# Substitutions in an antibody Fv against a Spo0A domain protein

The target is the sporulation initiation factor Spo0A C-terminal domain-containing protein from Eubacteriales.

Target sequence: MSMTTILETLRPFGITRCYKGFPLTVYAIHLAVMEEDRLEEITEKIYRETADHFGCKWTAVERNLRTVVSRAWQVNPDLLCRMAGYPLTAAPTASEFIEIIASYIIRSRQTS

Starting Fv, numbered sequentially along each chain: VH: QVQLQESGPGLVKPSETLSLTCTVSGFSITHHSWHWVRQAPGKGLEWLGVIRHDGTTVYNTPFTSRLTISVDTSKNQFSLKLSSVTAADTAVYYCARIFLGPLSHWGQGTLVTVSS VL: EIVLTQSPDFQSVTPKEKVTITCRASQSVSTNLHWYQQKPDQSPKLLIKHASTLVSGIPSRFSGSGSGTDFTLTINSLEAEDAATYYCQQTNSVPLTFGQGTKLEIK

Backbone model:
Amino acid sequence: MSMTTILETLRPFGITRCYKGFPLTVYAIHLAVMEEDRLEEITEKIYRETADHFGCKWTAVERNLRTVVSRAWQVNPDLLCRMAGYPLTAAPTASEFIEIIASYIIRSRQTS
Amino acid sequence: QVQLQESGPGLVKPSETLSLTCTVSGFSITHHSWHWVRQAPGKGLEWLGVIRHDGTTVYNTPFTSRLTISVDTSKNQFSLKLSSVTAADTAVYYCARIFLGPLSHWGQGTLVTVSS
Amino acid sequence: EIVLTQSPDFQSVTPKEKVTITCRASQSVSTNLHWYQQKPDQSPKLLIKHASTLVSGIPSRFSGSGSGTDFTLTINSLEAEDAATYYCQQTNSVPLTFGQGTKLEIK
Repeated sequence: MSMTTILETLRPFGITRCYKGFPLTVYAIHLAVMEEDRLEEITEKIYRETADHFGCKWTAVERNLRTVVSRAWQVNPDLLCRMAGYPLTAAPTASEFIEIIASYIIRSRQTS
Repeated sequence: QVQLQESGPGLVKPSETLSLTCTVSGFSITHHSWHWVRQAPGKGLEWLGVIRHDGTTVYNTPFTSRLTISVDTSKNQFSLKLSSVTAADTAVYYCARIFLGPLSHWGQGTLVTVSS
Repeated sequence: EIVLTQSPDFQSVTPKEKVTITCRASQSVSTNLHWYQQKPDQSPKLLIKHASTLVSGIPSRFSGSGSGTDFTLTINSLEAEDAATYYCQQTNSVPLTFGQGTKLEIK
């Protein structure tokens, strides 16, 4: 799976390589796109594995993602709702954000 | 493994309030959104409303004046109250969770009968 | 509110035959349409998400297609266990709505 796809998906939300937590975010989404079933156990299968890869605590991964979500919701909430495929009445959680982005990428590949 | 289970009285008198609780296990209710759906005997599925982890709610139009959905994070539960019930509110009530777009996880359902 | 209309309401079907159920939306739902199977006295079971994505663990004889307003659920070779009621459901906008259901019975 190309990292370029994840980068392009995040760009409309203002989440780019200049953002300090960008590598954690991209890796977490990558795990979910590679194996969607990880989203059933997101702390163990995504947050902890991401944390292990980067040598940090999983709570730091989750906190980084909450910051990313807040930015995405502020910058382009309409696009986030379209990607979700269901209406969002408030900002999603970190785990819901990963689900939205990963599912969107997976669906986009299957329809093309 | 995420599991949802509905609980509450199976019989409610007309004009009173129907009250149900959904207990969630295997996943924290502080994430995602939590839905109530009902099905009258022999009829189709009807979406009632949703509560998100932050307490925000959206209700289906016919129920906006009678329906309250709430969450209790300490018990990992969310609840439904439907006031001023009539026989038309007799149904199996389901709680459900959105996952990856659709309602992917459902409780077993509980029949609530509205009768004198 | 988006109204979903299924066809047919009821169908009696011979095993091994192909079954097609349609769902028409009153306005576009993009690909935000999902299919559920419900057997008597059971909760609904998700089959197809986002119009065409088969859910893990669902037999490959089930498939979905469509986008916008016209959607199809297909069972390529009906099995006896597929006797159930089938619902389409959209998540494009609130309120979330279901089709009226299609009941399949085995001849």

All structures and binding outcomes here are computed predictions, not measurements.

## The light chain beside target Pro87

Given leucine in place of light Val94, the variant is expected to surpass the starting design in binding the target. Both side chains rest against Pro87 in a target loop. Leucine reaches farther and may cover the nonpolar proline ring more fully. The substitution is kept.

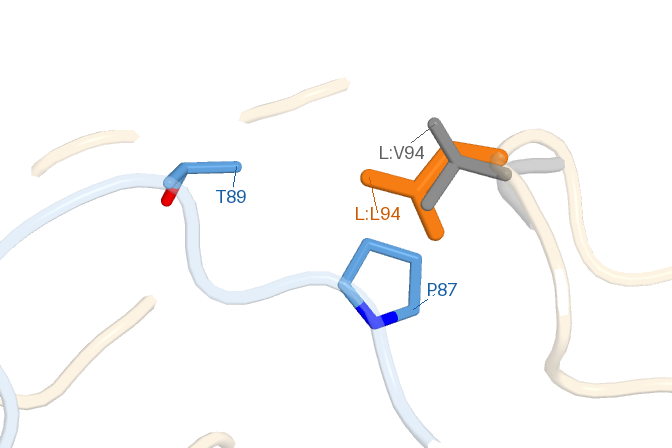
Leucine in place of light Val94 near target Pro87 and Thr89, with the old side chain gray, the new one orange and target residues blue. In every panel, a dashed line is a polar contact in that particular model; the description keeps to bonds found in a majority of the models.

## The heavy loops around target Tyr86, Glu96 and Glu99

The variant with threonine in place of heavy Ile98 and asparagine in place of heavy Leu100 is predicted to bind less well than the best design so far. Thr98 loses isoleucine's contact with target Tyr86. Asn100 trades packing against target Glu36 and Glu99 for hydrogen bonds to Ser103 and, through its own backbone, Glu99. These polar contacts may not repay the lost packing. Neither substitution is kept.

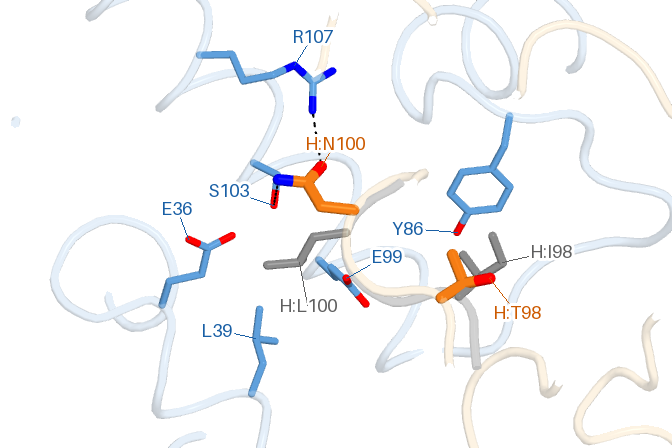
Threonine and asparagine in place of heavy Ile98 and Leu100, with target Glu36, Tyr86, Glu99 and Ser103.

Provided lysine is present in place of heavy His32 and tyrosine in place of heavy Ile98, the binder's hold is predicted to loosen. Lys32 turns a hydrogen bond with target Glu99 into a salt bridge, and Tyr98 still meets target Tyr86. However, light Thr91 loses its packing against Tyr86, and light His50 its hydrogen bond to target Arg107. The bulkier ring may displace the light chain. Both substitutions are dropped.

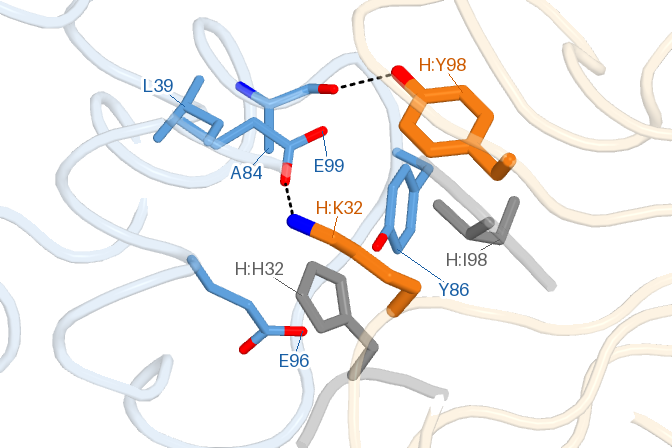
Lysine and tyrosine in place of heavy His32 and Ile98, with target Tyr86, Glu96 and Glu99.

With tyrosine in place of heavy His53, the modelled complex seems about as tightly bound. Either ring lies against target Thr93. The backbone of heavy His32 gains a hydrogen bond to target Glu96 while heavy Arg52 loses its salt bridge there, perhaps an even exchange. His53 stays.

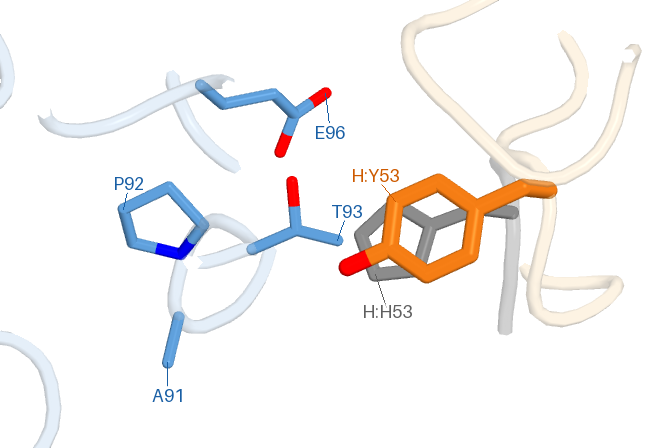
Tyrosine in place of heavy His53, with target Ala91, Pro92, Thr93 and Glu96.

With tyrosine in place of heavy Val50 and isoleucine in place of heavy Phe99, predicted binding is far weaker than for the best design so far. Phe99 had nestled against target Leu39, Glu40 and Glu99, while Val50 had no lasting contact. The variant cannot be placed reliably on the target, so its contacts offer no explanation. Losing the phenyl ring or crowding position 50 could be responsible. The pair is discarded.

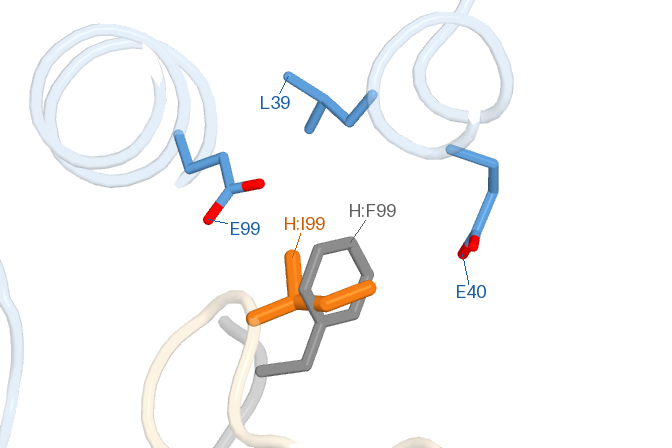
Isoleucine in place of heavy Phe99, with target Leu39, Glu40 and Glu99.

Arginine in place of heavy Ser33, with leucine in place of heavy Ile98, is predicted to leave this binder better able to bind the target. Serine made no consistent contact, whereas arginine lies along target Tyr86 and Leu88, hydrogen-bonds to the Leu88 backbone and forms a salt bridge with Glu96. Leu98 preserves the nonpolar contact with Tyr86, and heavy Arg97 gains a salt bridge to target Glu40. Arginine's reach plausibly helps, but leucine's shape may too. Both are carried forward.

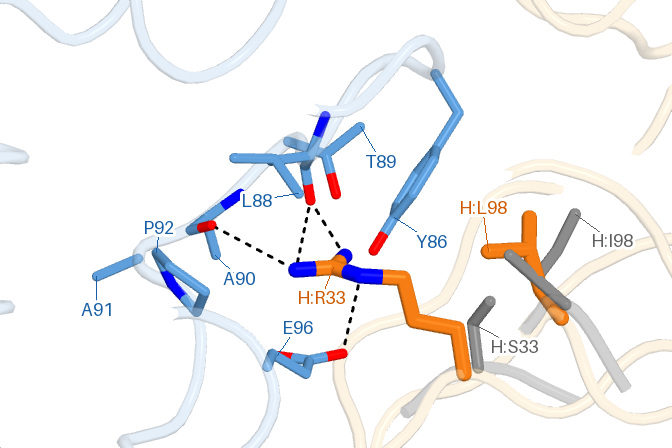
Arginine and leucine in place of heavy Ser33 and Ile98, with target Tyr86, Leu88 and Glu96.

Given asparagine in place of heavy His31, glutamine in place of heavy Arg52, threonine in place of heavy Leu100 and glutamate in place of light Ser30, the variant is expected to surpass the best design so far. Asn31 hydrogen-bonds to target Thr93, whereas histidine bonded to Ser95. Gln52 gives up arginine's links to target Ala91 and Glu96 for a hydrogen bond to Thr89. Thr100 leaves target Glu36 but fits against Glu99 and Ser103, its backbone bonding to Glu99. Light Glu30 only grazes target Arg82. Compact polar side chains may suit this surface, though none can be credited alone. All four are kept.

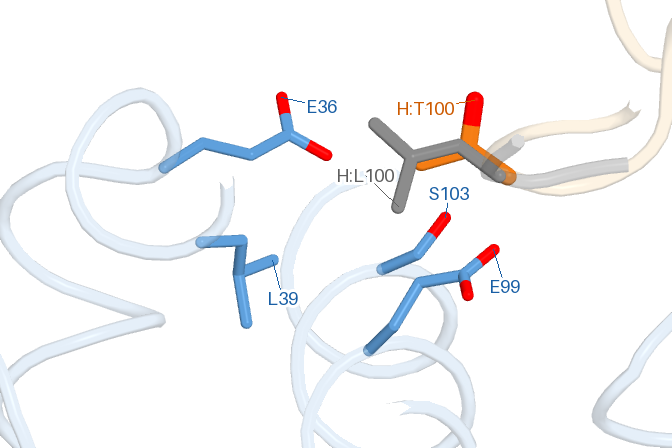
Threonine in place of heavy Leu100, with target Glu36, Leu39, Glu99 and Ser103.

A heavy-chain variant with tryptophan in place of Phe27, methionine in place of Arg33, phenylalanine in place of Leu98 and glycine in place of Thr100 is predicted to be far less able to bind. Trp27 gains a hydrogen bond to target Glu40, and Met33 and Phe98 both touch target Tyr86. But the salt bridge from position 33 to target Glu96 disappears, Gly100 scarcely reaches target Glu99, and light Thr91 slips off Tyr86. Crowding at 98 and a looser loop at 100 are possible causes. None is kept.

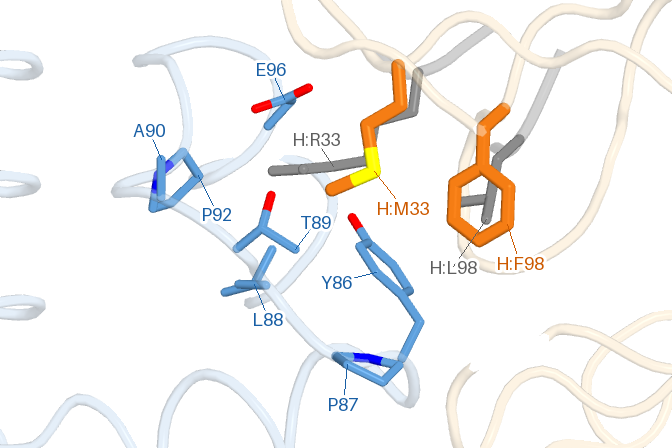
Methionine and phenylalanine in place of heavy Arg33 and Leu98, with target Tyr86, Leu88 and Glu96.

Provided glutamate is present in place of heavy Arg33 and serine in place of light Glu30, the binder's hold is predicted to stay about the same. Glu33 loses the contact with target Tyr86 and sets a negative charge near target Glu96, where there was a salt bridge. Ser30 gives up only a faint contact. The contacts do not explain this tolerance well, but it suggests that the salt bridge is dispensable. Arg33 and Glu30 remain.

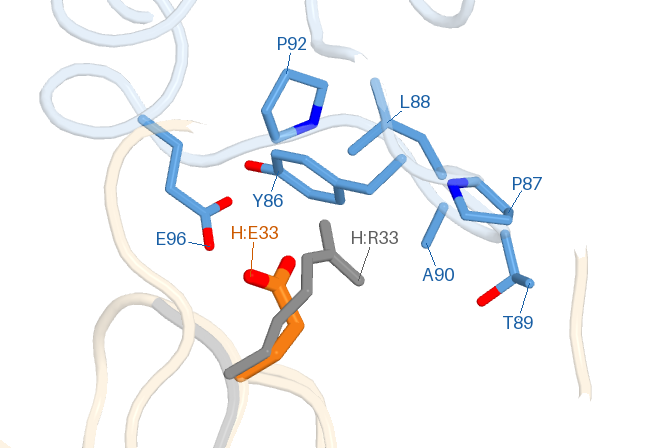
Glutamate in place of heavy Arg33, with target Tyr86, Leu88 and Glu96.

## Along the target loop from Gly85 to Thr93

With tyrosine in place of heavy His53 and valine in place of heavy Pro102, the modelled complex seems more tightly bound. Tyr53 stays against target Thr93 and adds a hydrogen bond to the Ala91 backbone, while heavy Arg33 regains its bond to the target Leu88 backbone. Neither residue at 102 contacts the target steadily. Since Tyr53 alone made little difference earlier, it may depend on its new neighbours, or valine may help indirectly by reshaping its own loop. Both are carried forward.

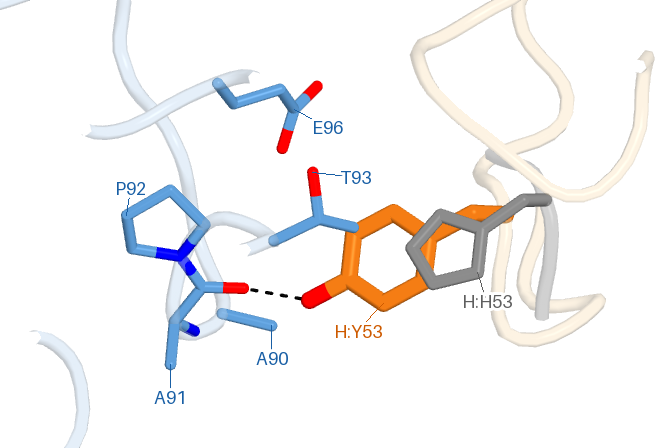
Tyrosine in place of heavy His53, with target Ala90, Ala91, Thr93 and Glu96.

With leucine in place of both heavy Gly26 and light Asn92, computed binding is about the same as for the best design so far. Position 26 still has no regular target contact, and position 92 still only brushes target Pro87. Added nonpolar surface probably offers little so far from a partner. Neither is adopted.

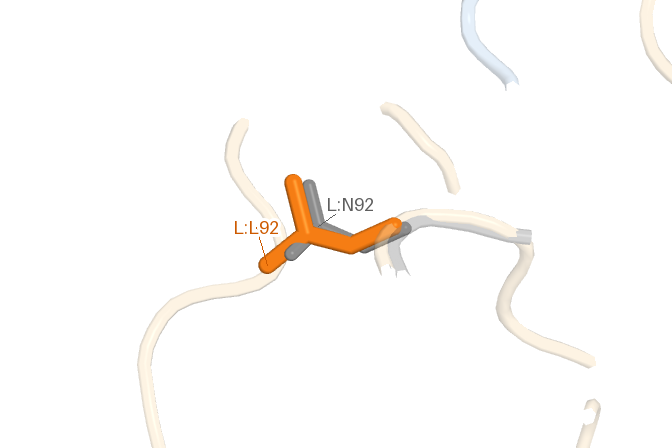
Leucine in place of light Asn92, with no target residue near enough to be drawn.

Given glutamine in place of heavy Tyr53, serine in place of heavy Arg97, tyrosine in place of heavy Leu98 and histidine in place of light Asn92, the variant is expected to fall short of the best design so far. Gln53 hydrogen-bonds to target Glu96 instead of Ala91, and Ser97 loses the salt bridge to target Glu40. Tyr98 now reaches target Glu96 and the Ala84 backbone, while His92 stays peripheral. Heavy Asn31 also loses its hydrogen bonds to target Thr93 and Ser95. The losses apparently outweigh the gains, and the variant is dropped.

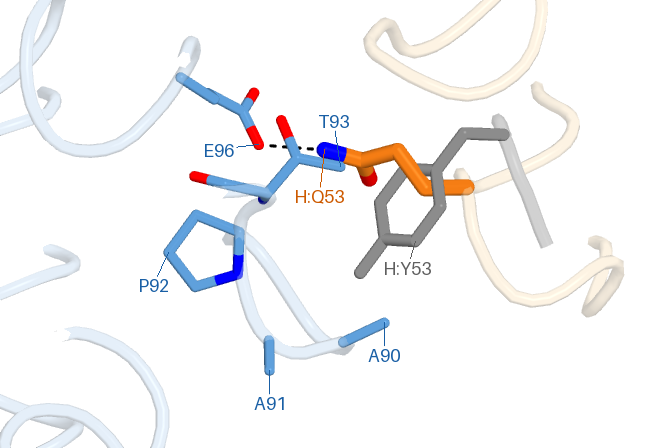
Glutamine in place of heavy Tyr53, with target Ala91, Thr93 and Glu96.

Arginine in place of heavy Leu98, with alanine in place of light Asn92, is predicted to leave this binder less able to bind. Arg98 keeps touching target Tyr86 and adds salt bridges to Glu96 and Glu99, but heavy Asn31 again loses its hydrogen bonds. Ala92, like asparagine, merely skims target Pro87. Burying a long, charged side chain at 98 may cost more than the salt bridges return. Neither is kept.

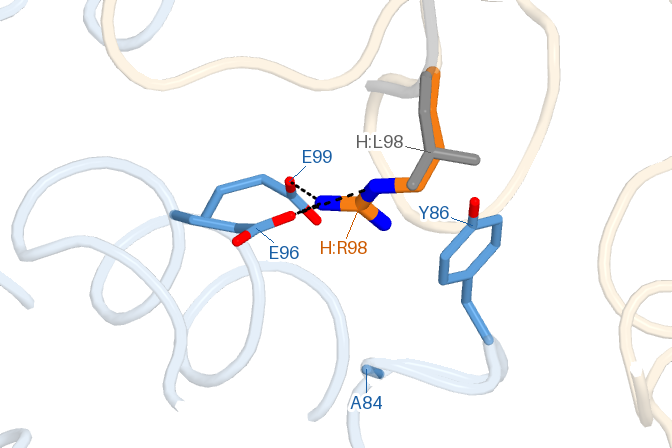
Arginine in place of heavy Leu98, with target Ala84, Tyr86, Glu96 and Glu99.

Provided histidine is present in place of both heavy Asn31 and heavy Tyr53, the binder's hold is expected to change little. His31 loses the hydrogen bond to target Ser95 but bonds to Thr93 through its backbone. His53 still leans on Thr93, without the bond to target Ala91. These positions appear tolerant, which hints that heavy Val102 contributed to the earlier gain. Asn31 and Tyr53 stay.

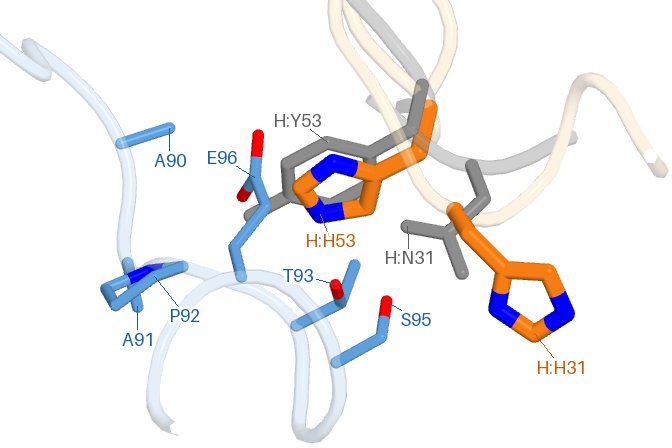
Histidine in place of heavy Asn31 and Tyr53, with target Ala91, Thr93 and Ser95.

With aspartate in place of light Leu96, predicted binding is weaker than for the best design so far. Leucine sits against target Tyr86, which aspartate hardly reaches. Heavy His35 gains a hydrogen bond to that tyrosine, but this probably cannot offset lost nonpolar contact and a charge beside the ring. Leu96 stays.

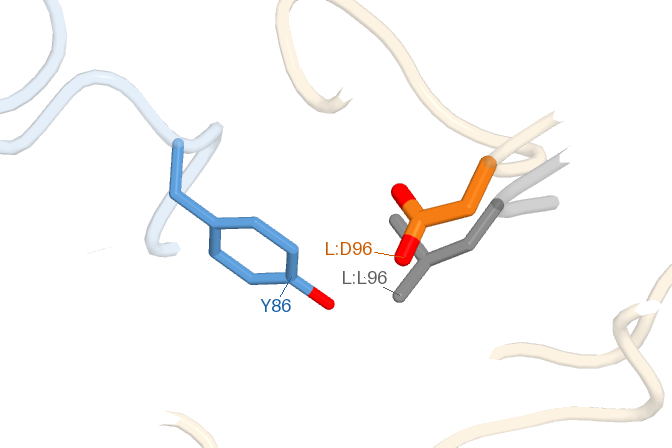
Aspartate in place of light Leu96, with target Tyr86.

## The whole interface

The best design overall carries heavy Asn31, Arg33, Gln52, Tyr53, Leu98, Thr100 and Val102, with light Glu30 and Leu94. It is predicted to bind far better than the starting design, and its interface is modelled with confidence.

Final sequence: VH: QVQLQESGPGLVKPSETLSLTCTVSGFSITNHRWHWVRQAPGKGLEWLGVIQYDGTTVYNTPFTSRLTISVDTSKNQFSLKLSSVTAADTAVYYCARLFTGVLSHWGQGTLVTVSS VL: EIVLTQSPDFQSVTPKEKVTITCRASQSVETNLHWYQQKPDQSPKLLIKHASTLVSGIPSRFSGSGSGTDFTLTINSLEAEDAATYYCQQTNSLPLTFGQGTKLEIK

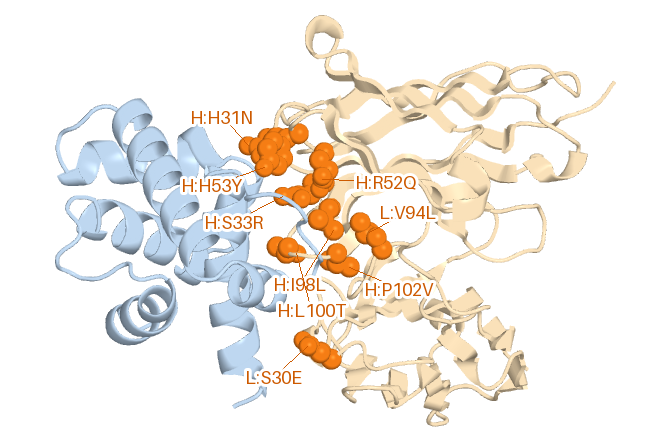
The final complex, with the target pale blue, the binder pale orange and side chains that differ from the start as orange spheres.

The predictions favor aliphatic side chains around target Tyr86 and Pro87. Single substitutions support leucine at light 94 and 96. Leucine or isoleucine appears to suit heavy 98: every variant with threonine, arginine or an aromatic ring there fares worse, though always alongside other substitutions.

Against the target's acidic helices, the favored design has phenylalanine at heavy 99, threonine at heavy 100, and salt bridges from heavy Arg97 to target Glu40 and light Lys49 to target Glu36. Along target Thr89 to Ser95, it uses neutral hydrogen-bonding side chains at heavy 31, 52 and 53, with histidine tolerated at 31 and 53.

The predictions argue against aspartate at light 96 and, less directly, against glycine at heavy 100 or combining bulk at heavy 50 with loss of the Phe99 ring. They favor preserving the close fit around target Tyr86 over adding salt bridges, which bring no dependable gain.